The target is a nucleotidyltransferase substrate binding protein-like sequence from Rhodospirillaceae: MDRVKERLQLADKAQATLFAALDNDALPPVERRDVCILRFVYSFEATWKDAQAVLRKRHGGVANTPRAAIRSCVTAGILDEPTGEAALHMVDDRNLASHTYNERLAQDLERNLPAHADAPRAWLDGLTAA

The starting nanobody, numbered sequentially along its chain: QVKLQESGGGLVQPGESLTLSCAVSVRISSFRRAGWYRQAPGKQREMVASIYSPYYPKYLDSVKGRFTVSRDNTKNTVKLQMNSLKPEDTAIYYCNALRYGNYKGYDYWGQGTQVTVSS

A model of the two together, with the target as the first chain:
């Protein structure tokens, strides 16, 4: 089995867990927020690491940071420019996640999470077709 | 306009199987979540199965191992395979879906299909 294909399926599952967490009304609000933030970080890491692998294996590129991976995916036609811009904004919120001990920052991040869910889907679709 | 249409309900004996199908009027890939709810007389509507990804279905505990939810992107349908049916599975079953980009929008619902398992 193609190792890149297996990794893309795991990233797909990771993104699905974020969507499931966003829908989970059974958790108390702070716990739900913390789970959603965790699932965002996990799904973003899986997706950009898979982008890195696709770029190396199928396009000959090296991308050592999430921003580099996103920009290279736009250049390679894996992402269109509007989706690439959305993905670059996710990097900012991914970096913010390490500061969620600050209640205001955690609330801001949580508010943005639904908007961040769509770009990783489009990214994975592009990576799968590459 | 998005429309969901269920089919495949009916009357069966305990232990038998049914397959419910939900035809969707737009590309099924535009939904981040699709699935099935049910409502028995006098009870609240409950989630039976949801599919966020082929690799991440979720099920009501009482149907795990008996029911399987799936998506068929070619036929634009969501299916629920129901095996080993029990009288407690008797309910109206509703197709339900939520689109990408719909952060605070409404779920879409079908009109329902009756499943009756004789006691």
């Amino acid at each position: 089995m193609d190792r890149v294909k297996e990794r893309l399926q795991l990233a797909d599952k990771a993104q699905a867990t974020l969507f499931a967490a966003l829908d989970n009304d059974a958790l108390p609000p702070v716990e739900r927020r913390d789970v959603c933030i965790l699932r965002f970080v996990y799904s973003f890491e899986a997706t950009w690491k898979d982008a890195q692998a696709v770029l190396r294996k199928r396009h000959g590129g090296v991308a050592n940071t999430p921003r580099a991976a996103i920009r290279s995916c736009v250049t390679a036609g894996i992402l269109d420019e509007p989706t690439g811009e959305a993905a670059l904004h996710m990097v900012d919120d991914r970096n913010l996640a390490s500061h969620t001990y600050n209640e205001r920052l955690a609330q801001d991040l949580e508010r943005n999470l639904p908007a961040h869910a769509d770009a990783p889907r489009a990214w994975l679709d592009g990576l799968t077709a590459a | 306009q998005v429309k969901l249409q269920e089919s495949g309900g009916g009357l069966v004996q305990p232990g038998e199987s049914l397959t419910l199908s939900c035809a969707v009027s737009v590309r099924i890939s535009s939904f981040r979540r699709a699935g099935w709810y049910r409502q028995a007389p006098g009870k609240q509507r409950e989630m039976v199965a949801s599919i966020y990804s082929p690799y991440y279905p979720k099920y009501l505990d009482s149907v795990k191992g008996r029911f399987t939810v799936s998506r068929d992107n070619t036929k634009n349908t969501v299916k629920l395979q129901m095996n080993s049916l029990k009288p407690e599975d008797t309910a109206i079953y509703y197709c339900n879906a939520l689109r990408y980009g719909n952060y605070k929008g409404y779920d879409y619902w079908g009109q329902g299909t009756q499943v009756t398992v004789s006691s």

Every structure and binding effect described here is computed, and none has been measured.

## Candidate 1

With L98→K + G101→Y, both in CDR3, predicted binding to the target is enhanced. L98 only grazes the target's D23, whereas the lysine packs against it and forms a salt bridge. Binder Y100 also gains a hydrogen bond to D23 and shifts its packing from target R121 to P114. Y101 makes no stable contact, and the glycine's backbone hydrogen bond to target D118 is lost. The salt bridge is the likelier source of the gain, though the mutations are not tested separately. This candidate becomes the parent, the design on which the next mutations are made.

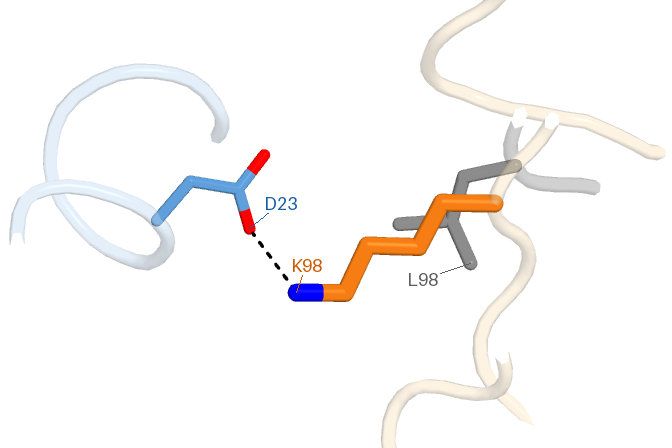
L98→K beside target D23, with the old side chain in gray, the new one in orange and target residues in blue. Only one of the repeated predictions is pictured each time, with dashes for its possible hydrogen bonds; some don't hold up in repeat predictions, and the text doesn't count them.

## Candidate 2

Bearing Y55→E in CDR2, the binder is predicted to bind far less strongly. The tyrosine lies against target Q9 and D12, and with glutamate no reliable binding pose emerges. Replacing a broad ring with a negative charge next to an aspartate plausibly both removes packing and adds repulsion. Y55 stays.

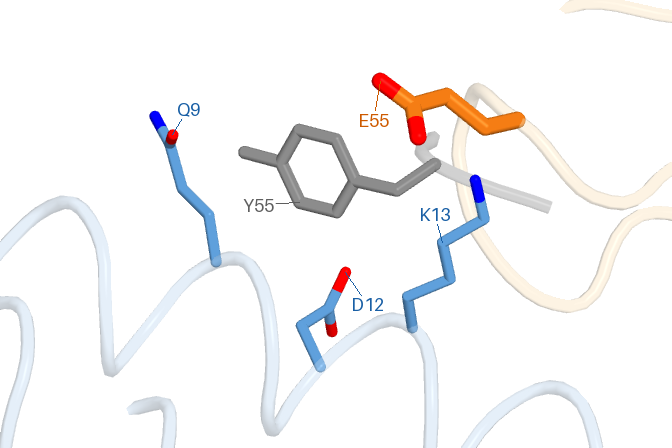
Y55→E with target Q9, D12 and K13.

## Candidate 3

For Y56→T in CDR2, the computed verdict is much worse. The tyrosine covers target K13, A16, T17 and A20, a helical face whose small alanines leave room for a ring. Threonine is probably too short to span it, and the complex can no longer be modelled with confidence. The parent is kept.

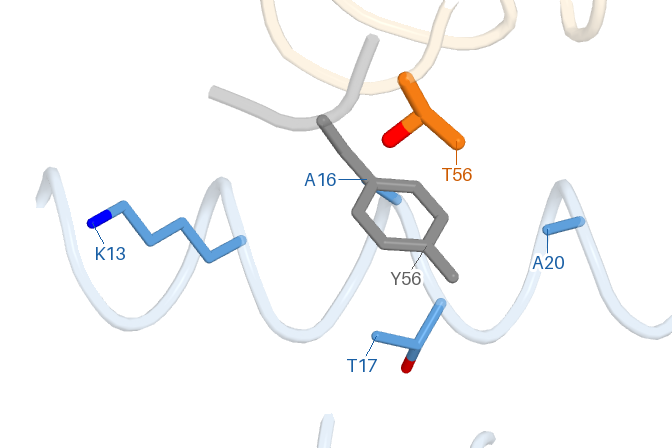
Y56→T with target K13, A16, T17 and A20.

## Candidate 4

Y52→N, also in CDR2, is worth a look because it severely impairs predicted binding. Y52 packs against target A16, F19, A20 and D23 while hydrogen-bonding to D23. Asparagine can form hydrogen bonds too, but presumably lacks the reach and surface to do both jobs. The variant finds no convincing pose and is dropped.

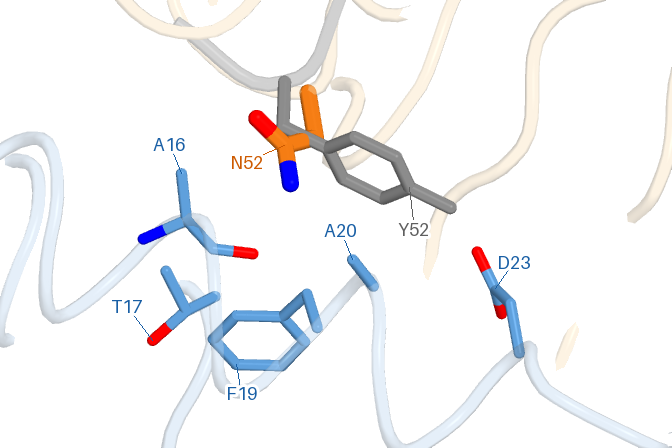
Y52→N laid onto the parent's pose, with target A16, T17, F19, A20 and D23.

## Candidate 5

Y56→F + Y100→R probably weakens binding a great deal, according to the prediction. In CDR2, phenylalanine keeps the ring but loses the hydroxyl. In CDR3, arginine replaces a tyrosine that rests on target F19, P114 and A117 and hydrogen-bonds to D23. Putting a charge on that largely nonpolar patch looks like the harsher change, but with no trustworthy pose and both mutations made together, the cause stays open. Both tyrosines remain.

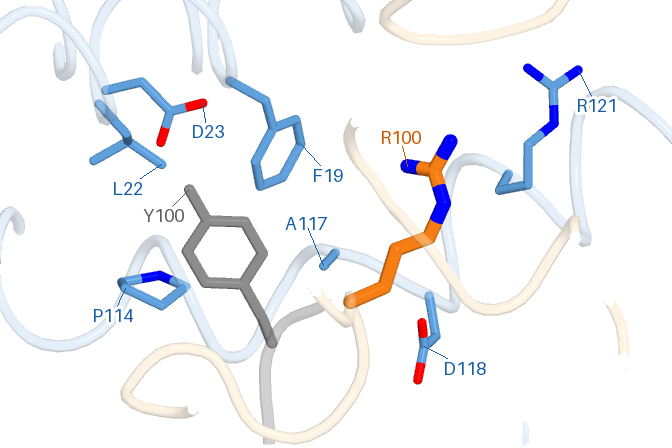
Y100→R laid onto the parent's pose, with target residues including F19, D23, P114 and A117.

## Candidate 6

In the presence of R32→G in CDR1, modelled binding is diminished. The arginine sits near target R121, a potentially repulsive pairing, but it also packs on target F19, which glycine hardly reaches. Binder Y56 and Y100 also lose their contacts with target K13 and A117, respectively, although Y100 picks up L22. The arginine's packing seems to outweigh any charge penalty, and it is retained.

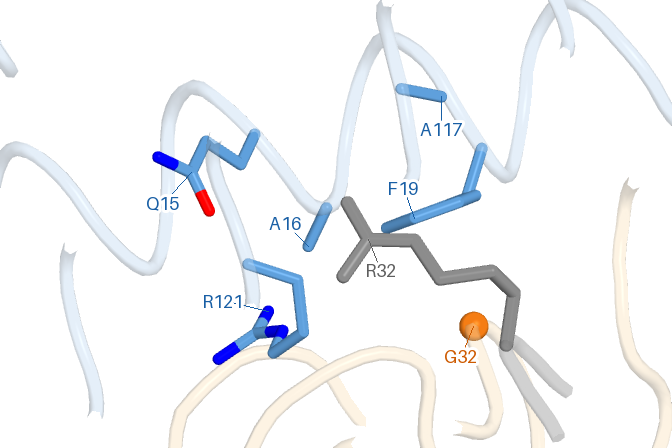
R32→G with target Q15, A16, F19, A117 and R121.

## Candidate 7

Carrying S29→V + S30→I in CDR1, the binder is expected to bind more strongly. Neither serine has a lasting contact with the target. V29 now packs against target R121, whose long side chain offers some nonpolar surface, while I30 still makes no stable contact. Binder Y100 also reaches target L22. The valine is the more obvious contributor, but it is not tested alone, and both mutations go forward.

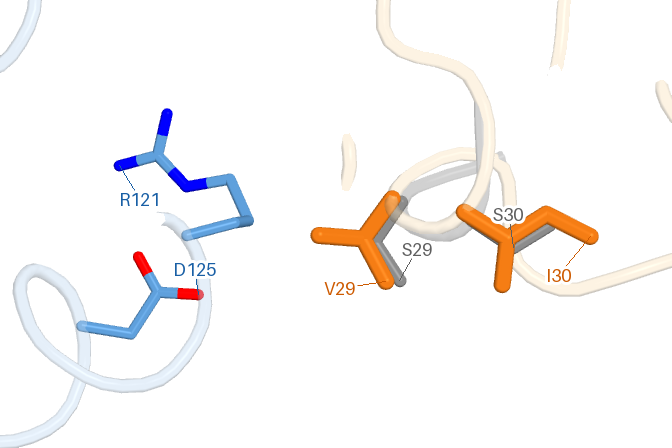
S29→V + S30→I with target R121 and D125.

## Candidate 8

N102→L in CDR3 comes out far worse in the prediction. The asparagine has no persistent target contact in this parent, yet the leucine variant cannot be placed confidently. The contacts do not explain this, though an effect on loop shape is possible. The parent stands.

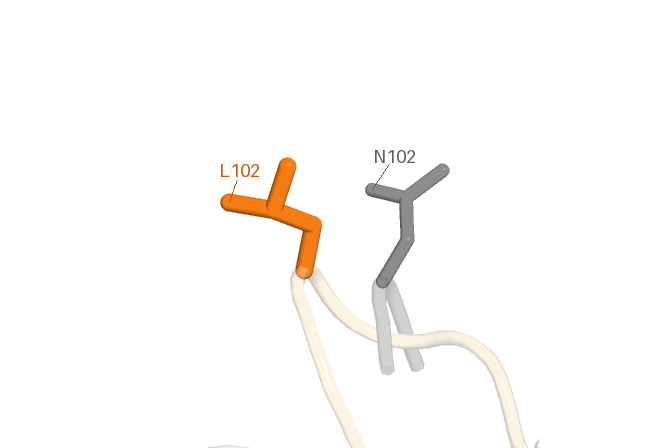
N102→L, with no target residue close enough to be drawn.

## Candidate 9

K104→G in CDR3 improves computed binding. Lysine and glycine alike only brush target P114, so the interesting changes are nearby. Binder R99 gains a salt bridge to target D118. Binder Y103 leaves target N112 and A115 to pack on R111 and form a backbone-to-backbone hydrogen bond with it, while Y100 lets go of target L22. Glycine's conformational freedom may allow the loop to settle differently. This is the new parent.

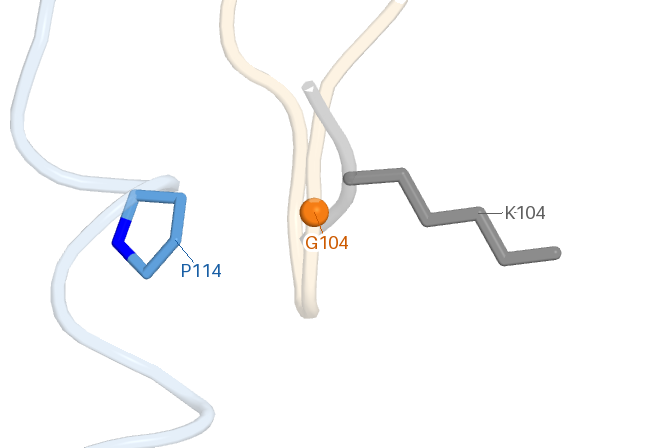
K104→G beside target P114.

## Candidate 10

Y101→Q + N102→G, both in CDR3, is predicted to impair binding. Y101 only skims target P114 and A115, and glutamine likewise skims P114. Binder N102, which packs on target A115 in this parent, gives way to a glycine with only glancing contacts. The backbone hydrogen bond between binder Y103 and target R111 also disappears. The loop may be less well seated, though either mutation could be responsible. Neither is kept.

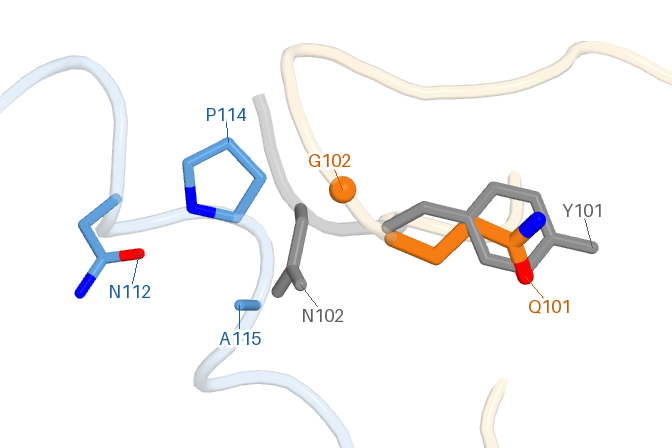
Y101→Q + N102→G with target N112, P114 and A115.

## Candidate 11

With N102→L on the present parent, predicted binding is essentially unaffected. Leucine keeps the asparagine's packing on target A115 and adds N112, without a clear benefit. The contrast with candidate 8 is instructive, since the only difference is binder G104, which apparently lets the loop accommodate the leucine. The parent is unchanged.

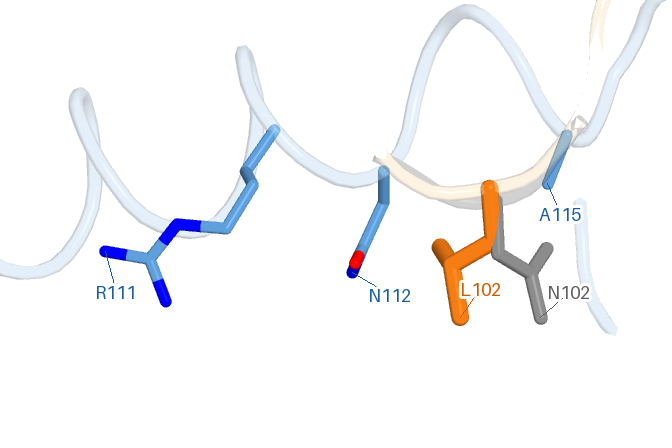
N102→L with target R111, N112 and A115.

## Candidate 12

Bearing S53→N + G104→L, the binder is expected to bind much less strongly, and no dependable pose is found. In the parent, S53 of CDR2 hydrogen-bonds to target D12, and the larger asparagine may not fit that geometry. Leucine at 104 would meanwhile remove the freedom that glycine gives CDR3. Either could explain the loss, and both are discarded.

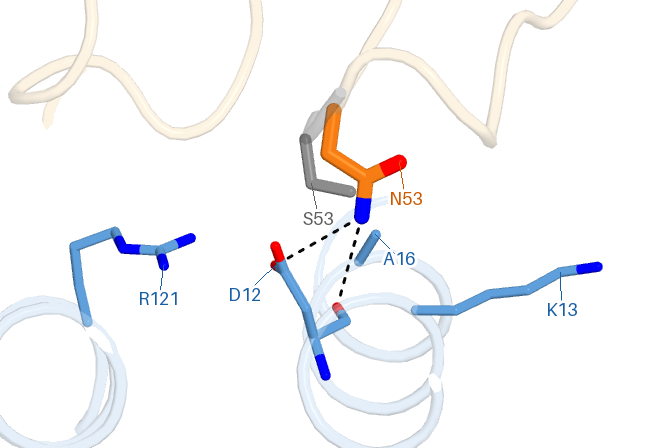
S53→N with target D12, K13, A16 and R121.

## Candidate 13

For N102→L + D107→E in CDR3, the computed call is better. The leucine again packs on target N112 and A115, while neither acidic residue at 107 has a stable target contact. Since N102→L alone is neutral on the same parent, D107→E appears to tip the balance, at least alongside the leucine. The contacts do not show how. Both mutations are carried forward.

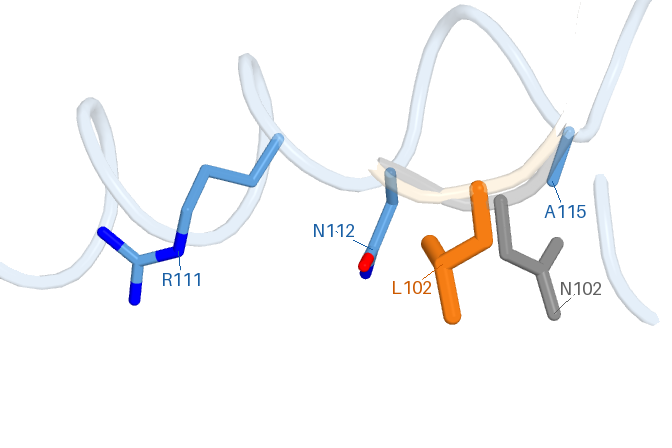
N102→L with target R111, N112 and A115.

## Candidate 14

P54→L in CDR2 sharply reduces predicted binding, leaving no well-defined pose. The proline makes only marginal contact with target D12, but it lies among binder Y52, S53, Y55 and Y56, which all engage the target. Its constrained backbone may help hold them in place. P54 is retained.

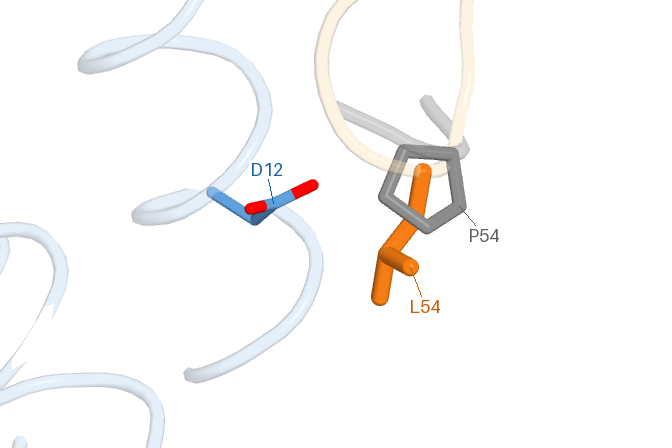
P54→L beside target D12.

## Candidate 15

P54→L + K58→Q, both in CDR2, probably impairs binding, going by the model. The parent's faint contacts, P54 with target D12 and K58 with target A20, both vanish. The loss is milder than with P54→L alone, for reasons the contacts do not reveal, but it still fits a structural role for the proline. The parent is kept.

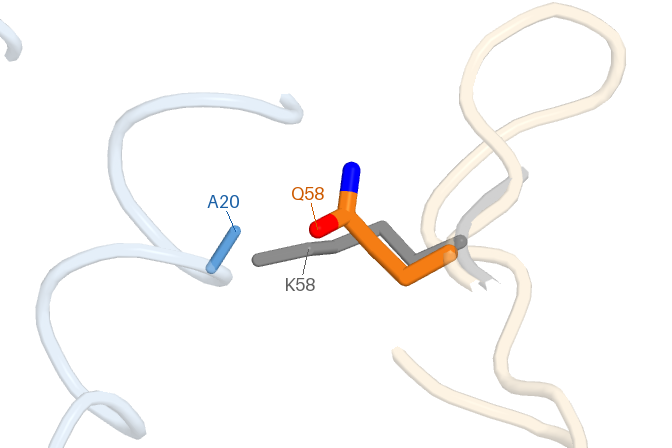
K58→Q beside target A20.

## The resulting design

The best design is candidate 13, which carries S29→V + S30→I + L98→K + G101→Y + N102→L + K104→G + D107→E. It is predicted to bind far better than the starting nanobody, with a confidently modelled interface.

Its sequence: QVKLQESGGGLVQPGESLTLSCAVSVRIVIFRRAGWYRQAPGKQREMVASIYSPYYPKYLDSVKGRFTVSRDNTKNTVKLQMNSLKPEDTAIYYCNAKRYYLYGGYEYWGQGTQVTVSS

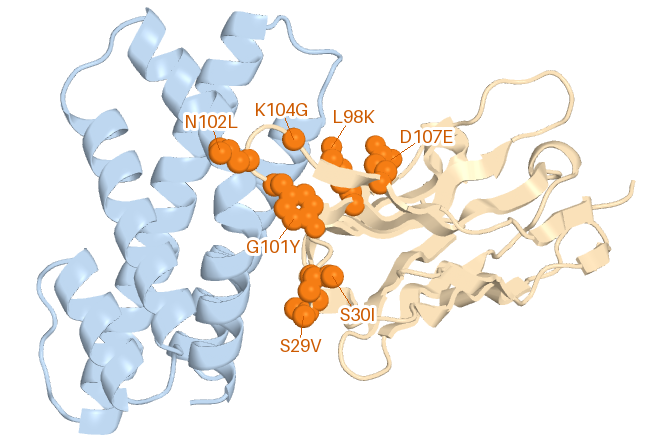
The whole final complex, with the target in pale blue, the binder in pale orange and side chains that differ from the start as orange spheres.

## What this target wants

The predictions favor aromatic side chains against the target's helical face from Q9 to D23. Binder Y55 covers Q9 and D12, Y56 covers the stretch from K13 to A20, and Y52 and Y100 both pack on F19. Target D23 is the polar anchor, taking salt bridges from binder R33 and K98 and hydrogen bonds from Y52 and Y100. Binder S53 supplies a small hydrogen-bonding partner for target D12, and R99 a positive charge for target D118.

Around that core, the models favor nonpolar packing from binder V29 on target R121, and the long R32 side chain against target F19 and R121 despite the like charge. In CDR3, glycine at 104 seems to let Y103 settle on target R111 and leucine at 102 fit against N112 and A115. The modelled preference for glutamate at 107 remains unexplained.

The predictions argue against short or acidic replacements for the CDR2 tyrosines, removing the R32 side chain, and putting leucine in place of P54. Residues that hardly touch the target still deserve care, because they may shape the loops that do.